# Swapping side chains in a minibinder for a DUF1285 protein

The target is a DUF1285 domain-containing protein from Alphaproteobacteria.

Target sequence: MTQNLEEFDIHIASDGRWFHQGGEIKRPAIIKLFASVLSRDENGRYWLTTPVEKGEVTVEDAPFIITGLNSIHDVGEENPRLEMVDNVDRDFILGSGHPIFFKKDEKQGQTPYLRLNDGLTAKITRPVYYQLMDMVTHNSKGEMGVWSADEFIVLHT

Starting minibinder: MKKNISYEEFKEYVKDPKLIKLMREAIDMLFVLAYGEKEEKEFEKYLKMFKELFKEFERIVKEKKKQ

Here is the predicted structure of the unmutated complex.
């Protein structure tokens, strides 16, 4: 059953700021709440869905930003688990479930992103990517990458 | 981390106009209070209200789908 959908008039800028009707939303708690009901459909369009209203959201680049990286190394583990933290304080373990991918930037070459859940993505900030590059090693095949959760994640050079 | 209840399922199973009105009020007030740093206690009230209502909508859908 097809229904008319209301537009929320929400825009997510490339730096992770959220706007409603052109005004910046400054309260982190409301951004975190709305992030939990954000989705991306098969056509690449973004939606906020509440029980009483569903509306399209515009996204300039990625809807989220990776702002932190933690290395978690429990006793008995051969390799650490690398934990990516986004701008709404959600954690994702780097690995095959949340891989890094790159998009070509006309000015800067390759821009790194993390795949989140259900087609959503986060742009990896330069400070985080530099932290990751400080952990780079080579596997037995000579590939450059990092270990996380017993997986070797190949990074672009 | 996400619930798979669709918007269409919410509309199909939750018909109580008072409950729908309360949820719309919570959403409206969250947007009204989104831009400033004032009224922190009022903002927290509506944030809590939204979360509790969302759970209630989910409970009703799950209950009615058993029927």

Every structure here was computed rather than measured, as was every verdict on whether a swap strengthened, weakened or maintained binding.

## Candidate 1: Y7D, F10Y and E40L

With Y7D, F10Y and E40L, the modelled interface deteriorated sharply, and the binder could no longer be placed reliably. In the starting design, the binder's Tyr7 lay along target residues Pro51 to Lys54, Phe10 touched target Pro51, and Glu40 formed a salt bridge with target Arg27. Losing both a broad aromatic surface and a charge pair could explain the result, though the swaps were not tested separately.

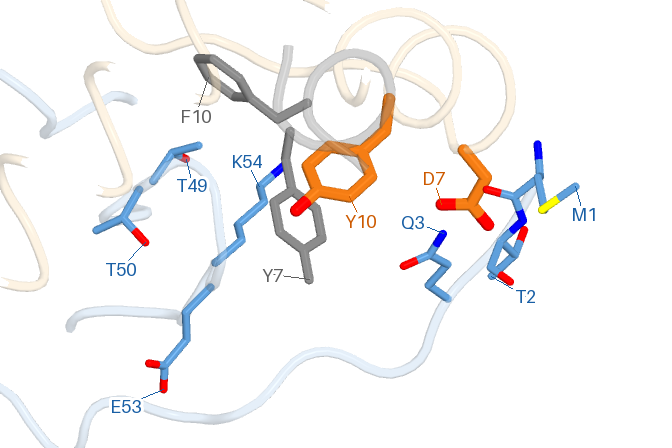
F10Y and Y7D laid onto the earlier design's pose near target Thr49, Thr50, Glu53 and Lys54, with old side chains gray, new ones orange and target residues blue. Each close-up shows one of several predicted models, with close polar atoms joined by dashes; the text counts only contacts that most of the models share.

## Candidate 2: E8N, F10L and F54Y

E8N, F10L and F54Y scored below the starting design. Binder position 8 had no stable contact before or after. Leu10 still reached target Pro51, Tyr54 kept the old ring's contacts with target Val37 and Pro51, and the binder's Arg24 even gained a salt bridge to target Glu53. The contacts offered no clear reason for the decline.

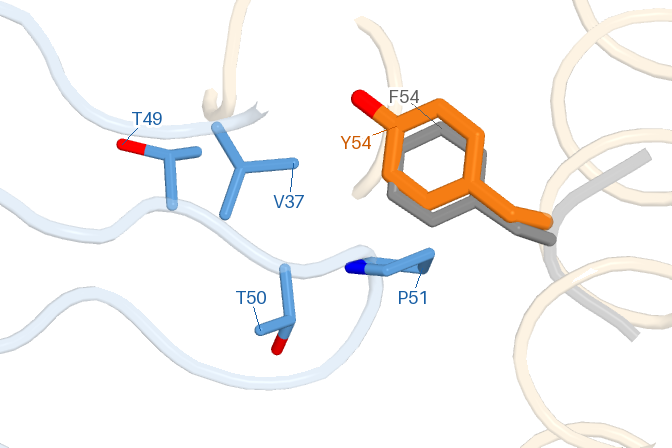
F54Y beside target Val37, Thr49, Thr50 and Pro51.

## Candidate 3: E8S, L33V and K51L

Predicted affinity was lower with E8S, L33V and K51L. Binder position 8 stayed out of contact, and Val33 preserved a backbone hydrogen bond to target Arg27. On the third helix, Leu51 only grazed target Leu33, where the lysine had rested. Elsewhere, the binder's Tyr35, Phe50 and Phe54 each lost some packing, and its Asp28 came close to the similarly charged target Glu53, suggesting a generally poorer fit.

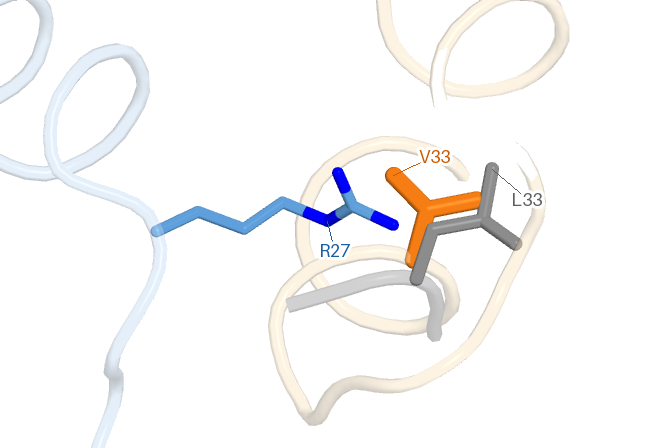
L33V next to target Arg27.

## Candidate 4: F10M, I27V and F57I

The modelled interface deteriorated under F10M, I27V and F57I. The binder's Met10 added target Thr50 to its Pro51 contact, and Val27 touched target Val52 as well as Thr50. However, Ile57 reached only Pro51, where phenylalanine had also covered Val52, and the binder's Ile20 lost Val52 too. The new contacts may not have made up for the old cover over that nonpolar side chain.

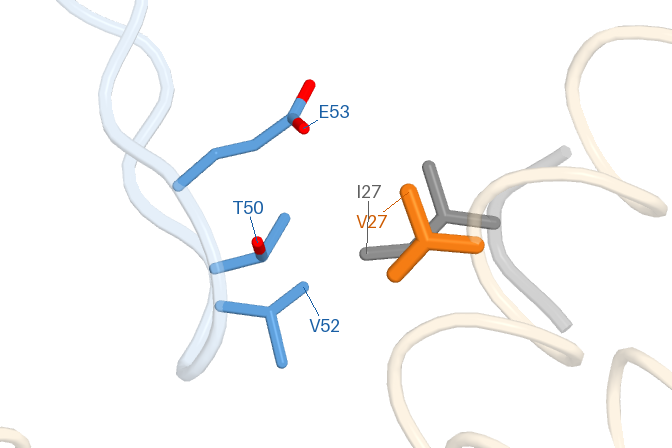
I27V with target Thr50, Val52 and Glu53.

## Candidate 5: F10P, L47V and F54P

F10P, L47V and F54P scored far below the starting design and left no trustworthy model of the complex. The binder's Phe10 and Phe54 had both leaned on target Pro51, and its Leu47 on target Leu33. Proline lacks the backbone NH needed for helical hydrogen bonding, so placing it in the first and third helices probably disturbed the fold as well as removing aromatic packing.

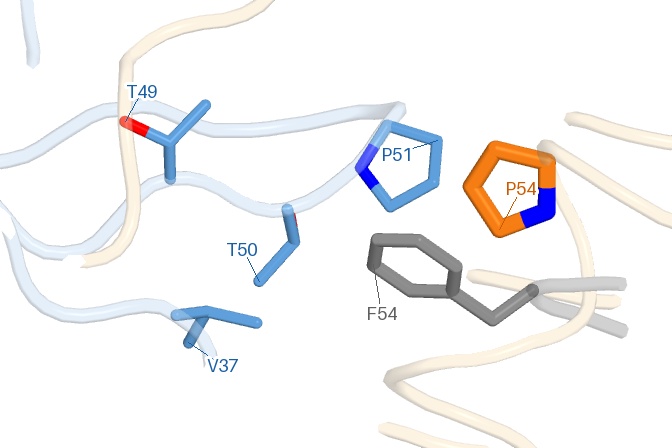
F54P laid onto the earlier design's pose, near target Val37, Thr49, Thr50 and Pro51.

## Candidate 6: M1F, Y35F and K38E

With M1F, Y35F and K38E, the modelled interface improved. In the binder's loop, Tyr35 had hydrogen-bonded to target His20 and its backbone. Phe35 gave that up, but stayed against target His20, Gly23 and Glu24 and also reached Ile25, so the hydroxyl appeared dispensable.

Glu38 kept the backbone hydrogen bond to target Arg27, and replacing a positive charge with a negative one plausibly suited that arginine. The binder's Phe1 brushed target Asn117, whereas methionine had made no lasting contact. No swap could be credited alone, and all three were carried forward in the best design so far.

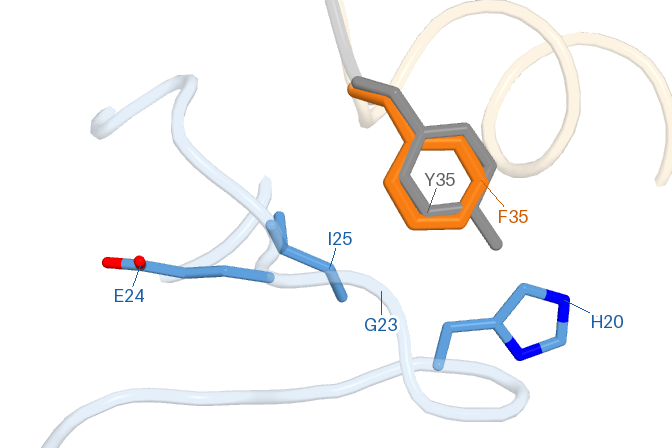
Y35F among target His20, Gly23, Glu24 and Ile25.

## Candidate 7: F31M and F43R

Predicted affinity was much lower after F31M and F43R, with no dependable binding pose. The binder's Phe31 had sat among target Phe8, Ile10, His20 and Phe34, while Phe43 lay against target Arg27, Ala29 and Ile30. Arginine at 43 would put a positive charge beside another arginine on a largely nonpolar patch. That is a plausible culprit, although the methionine may have contributed.

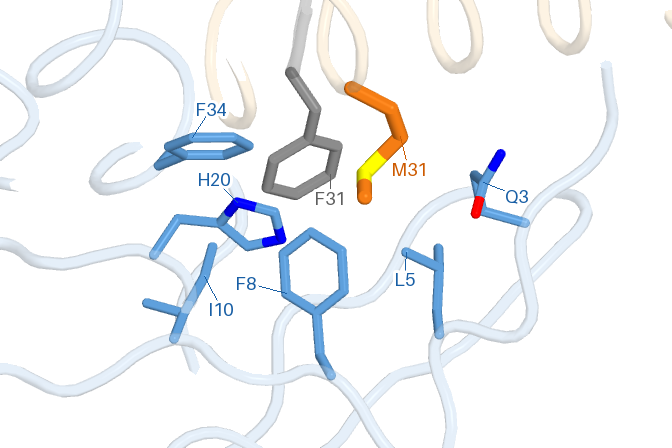
F31M with target Phe8, Ile10, His20 and Phe34.

## Candidate 8: G36Y and F57W

G36Y and F57W scored far below the best design so far. The binder's Tyr36 retained the backbone bond to target Arg27, and Trp57 still touched target Pro51 and Val52. Around them, however, Glu38 lost its backbone bond to Arg27 as Glu37 gained one, Phe35 left target Glu24, and Ile20 left Val52. The added bulk may have shifted both the loop and the helix packing.

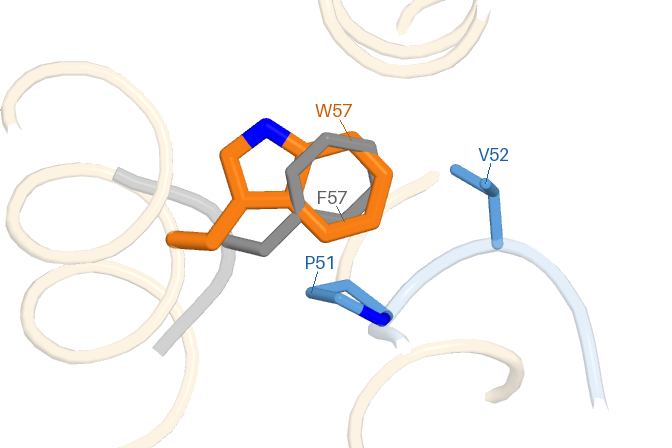
F57W against target Pro51 and Val52.

## Candidate 9: E39D and K51V

E39D and K51V left predicted affinity about the same and were not kept. The binder's Asp39 only skimmed target Arg27, as glutamate had. Val51 made slighter contact with target Leu33 than lysine did, at no evident cost, which suggests that both positions lie at the tolerant edge of the interface.

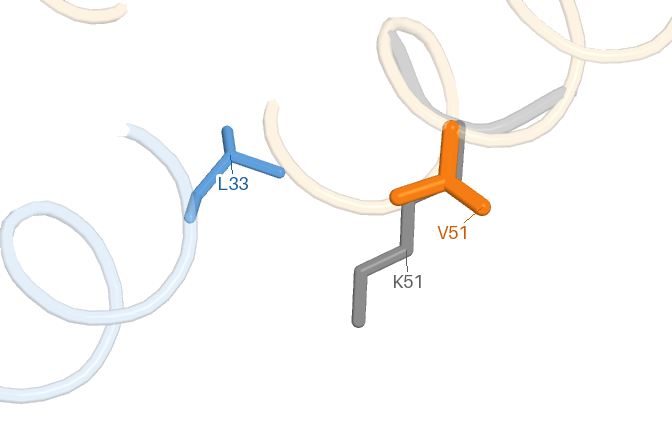
K51V near target Leu33.

## Candidate 10: F31Y and F35L

The pair F31Y and F35L made the modelled interface deteriorate. The binder's Tyr31 gained a hydrogen bond to target Glu53 and kept His20 and Phe34, but lost Phe8 and Ile10. Leu35 touched only target Gly23, giving up His20, Glu24 and Ile25. A flat ring probably covers this stretch of the target better than a branched side chain, and the new hydrogen bond evidently did not offset the combined changes.

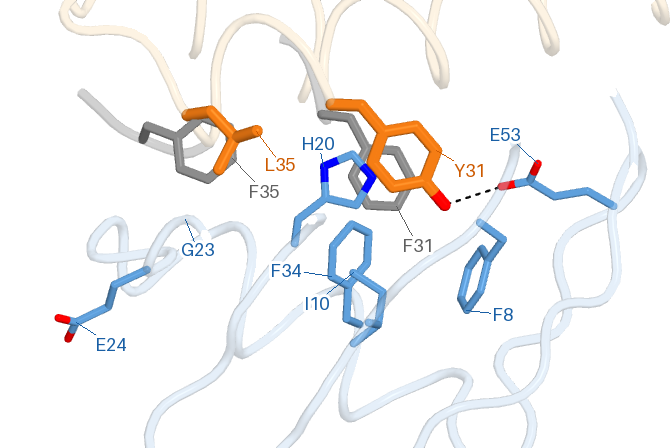
F31Y and F35L with target Phe8, Ile10, His20, Gly23, Glu24, Phe34 and Glu53.

## Candidate 11: M23V and L47N

Predicted affinity came out lower for M23V and L47N. On the second helix, Val23 kept methionine's partners, target Pro51 and Val52, although the binder's Phe57 slipped off Val52. Asn47 made only faint contact with target Leu33. A polar amide is a poor match for a leucine side chain, so weaker nonpolar packing at both sites is a reasonable explanation.

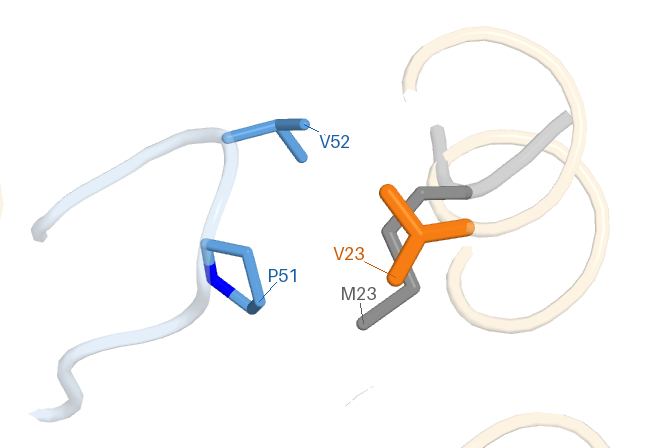
M23V beside target Pro51 and Val52.

## Candidate 12: I27K and F31L

I27K and F31L scored above the best design so far. The binder's Ile27 had simply rested against target Thr50. Lys27 instead formed a salt bridge with target Glu53, hydrogen-bonded to the backbone of Glu7 and lay against Phe8. Lysine suits such a site because its carbon chain can pack against a ring while its charged tip reaches polar partners.

One helical turn away, Leu31 kept target His20 and Phe34 but released Phe8 and Ile10, perhaps making room for the lysine. The binder's Ala34 also recovered a backbone hydrogen bond with target Lys26 seen in the starting design. The two swaps may have worked together, and both were carried forward.

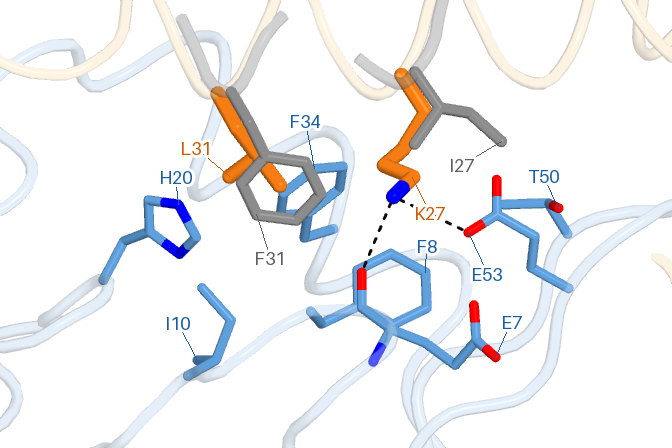
F31L and I27K with target Glu7, Phe8, Ile10, His20, Phe34, Thr50 and Glu53.

## Candidate 13: F54H and F57G

With F54H and F57G, predicted affinity was lower. The binder's His54 kept target Val37 and Pro51 and added Thr50, but Gly57 scarcely reached Pro51 and lost Val52. The binder's Tyr7 also came away from target Thr49, Pro51 and Val52. Glycine removes the ring and tends to destabilize helices, which may have loosened the whole aromatic cluster.

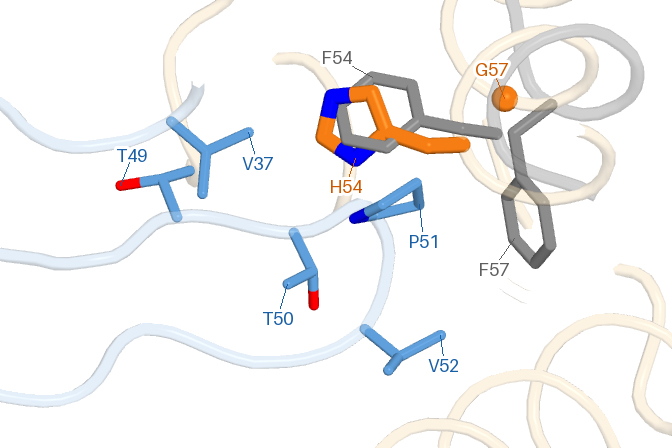
F54H and F57G around target Val37, Thr49, Thr50, Pro51 and Val52.

## Candidate 14: N4D, Y7F and F57H

The modelled interface deteriorated greatly with N4D, Y7F and F57H. Binder position 4 had no stable partner in either form. Tyr7 had spanned target Thr49 and Pro51 through Lys54, whereas Phe7 held only Val52 and Glu53. The more polar His57 retained target Pro51 but lost Val52. Thinner coverage of this segment from both helices probably accounted for the drop.

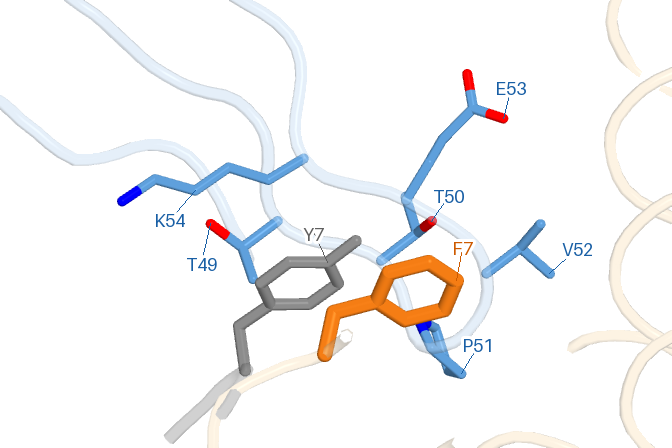
Y7F along target residues Thr49 to Lys54.

## Candidate 15: E9D, G36T and K51I

E9D, G36T and K51I scored about level with the best design so far and were not adopted. Binder position 9 stayed out of contact, Thr36 maintained the backbone bond to target Arg27, and Ile51 only brushed target Leu33. Packing gains and losses elsewhere seemed to balance. The loop could evidently accommodate a modest side chain at 36 in this setting.

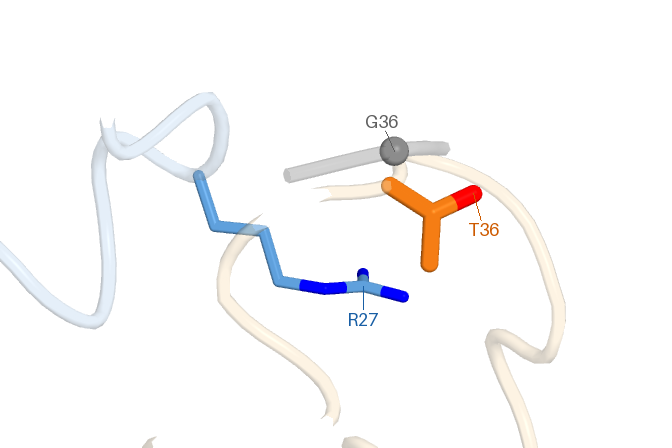
G36T beside target Arg27.

## Candidate 16: S6T and F54H

Predicted affinity held roughly steady with S6T and F54H, and neither was retained. Binder position 6 made no lasting contact either way. His54 lost target Val37 but stayed against Pro51, so a smaller, more polar ring could apparently serve here while Phe57 remained in place.

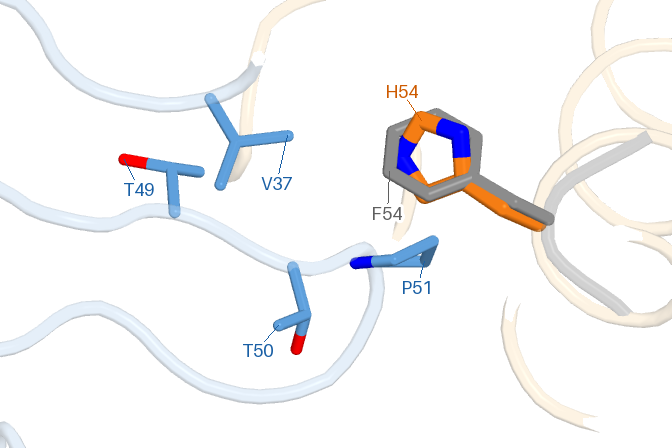
F54H near target Val37, Thr49, Thr50 and Pro51.

## Candidate 17: K27L, A34F and L47F

K27L, A34F and L47F produced a much lower predicted affinity. The binder's Leu27 touched target Phe8 and Thr50 but could form neither the salt bridge to Glu53 nor the hydrogen bond to Glu7. Phe34 added target His20 but lost alanine's backbone bond with Lys26, and the binder's Glu38 lost its backbone bond to target Arg27. Phe47 added target Ala29 to its Leu33 contact. Extra nonpolar surface seemed a poor trade for those polar links.

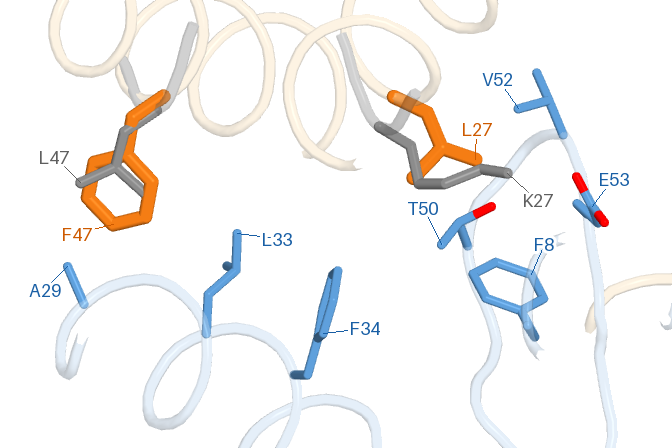
K27L and L47F with target Phe8, Ala29, Leu33, Phe34, Thr50, Val52 and Glu53.

## Candidate 18: G36T and F54H

Together, G36T and F54H scored below the best design so far. The binder's Thr36 kept the backbone bond to target Arg27, while His54 held target Pro51 and lost Val37. Each swap had shown these same contacts in a candidate with little predicted change, so the contacts do not explain the decline. Small costs may have added up.

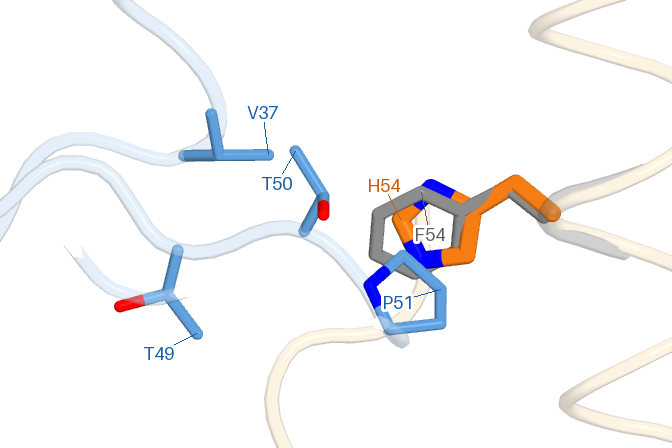
F54H with target Val37, Thr49, Thr50 and Pro51.

## Candidate 19: F10L and F57Q

Under F10L and F57Q, the modelled interface deteriorated severely. The binder's Leu10 and Gln57 both still touched target Pro51, but Gln57 lost Val52 and the binder's Tyr7 lost Pro51. Replacing two rings, one with a polar side chain, probably weakened the nonpolar enclosure around these target residues.

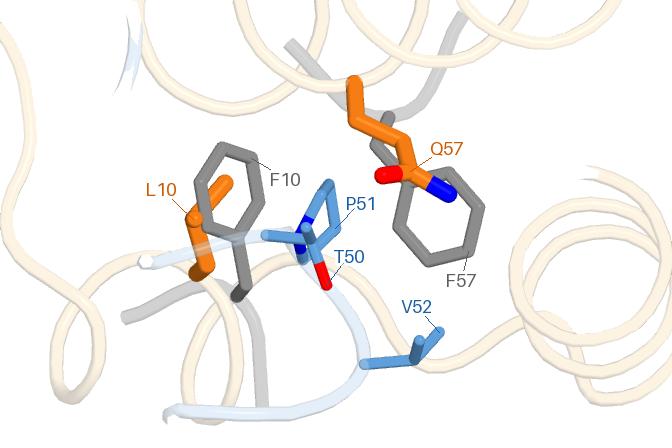
F57Q and F10L around target Thr50, Pro51 and Val52.

## The final design

The best design overall was candidate 12, which combined M1F, Y35F and K38E with I27K and F31L. It scored far above the starting design, and its interface was predicted with confidence.

Final sequence: FKKNISYEEFKEYVKDPKLIKLMREAKDMLLVLAFGEEEEKEFEKYLKMFKELFKEFERIVKEKKKQ

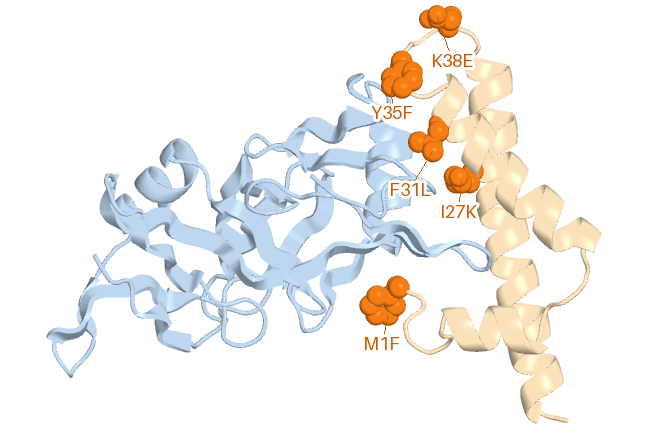
The whole final complex, with the target pale blue, the binder pale orange and side chains that differ from the start as orange spheres.

## What this target wants from a binder

The predictions favor a nonpolar, largely aromatic enclosure around target Pro51 and Val52, supplied by the binder's Tyr7, Phe10, Ile20, Met23, Phe54 and Phe57. Every candidate that changed position 7, 10 or 57 fared worse, though always with other swaps present. Histidine at 54 was tolerated in only one combination.

Near target Glu7, Phe8 and Glu53, the models favor a long, positive side chain at binder position 27, paired with leucine at 31 against target His20 and Phe34. In the binder's loop, they favor a small residue at 34, a ring at 35 that needs no hydroxyl, and glycine at 36.

Target Arg27 was best served in the models by backbone hydrogen bonds from binder positions 33, 36 and 38, with acidic side chains at 38 and 40, the latter forming a salt bridge. The neighboring target helix, from Ala29 to Val37, was matched by the binder's nonpolar Phe43, Leu47 and Phe50. Binder positions 6, 9, 39 and 51 appeared more forgiving.

The predictions argue against prolines or glycine in the contacting helices, bulky rings at 34 or 36, and charged or polar replacements at 43, 47 or 57. They also caution against trading the polar links of Lys27 and the loop backbone for more hydrophobic bulk.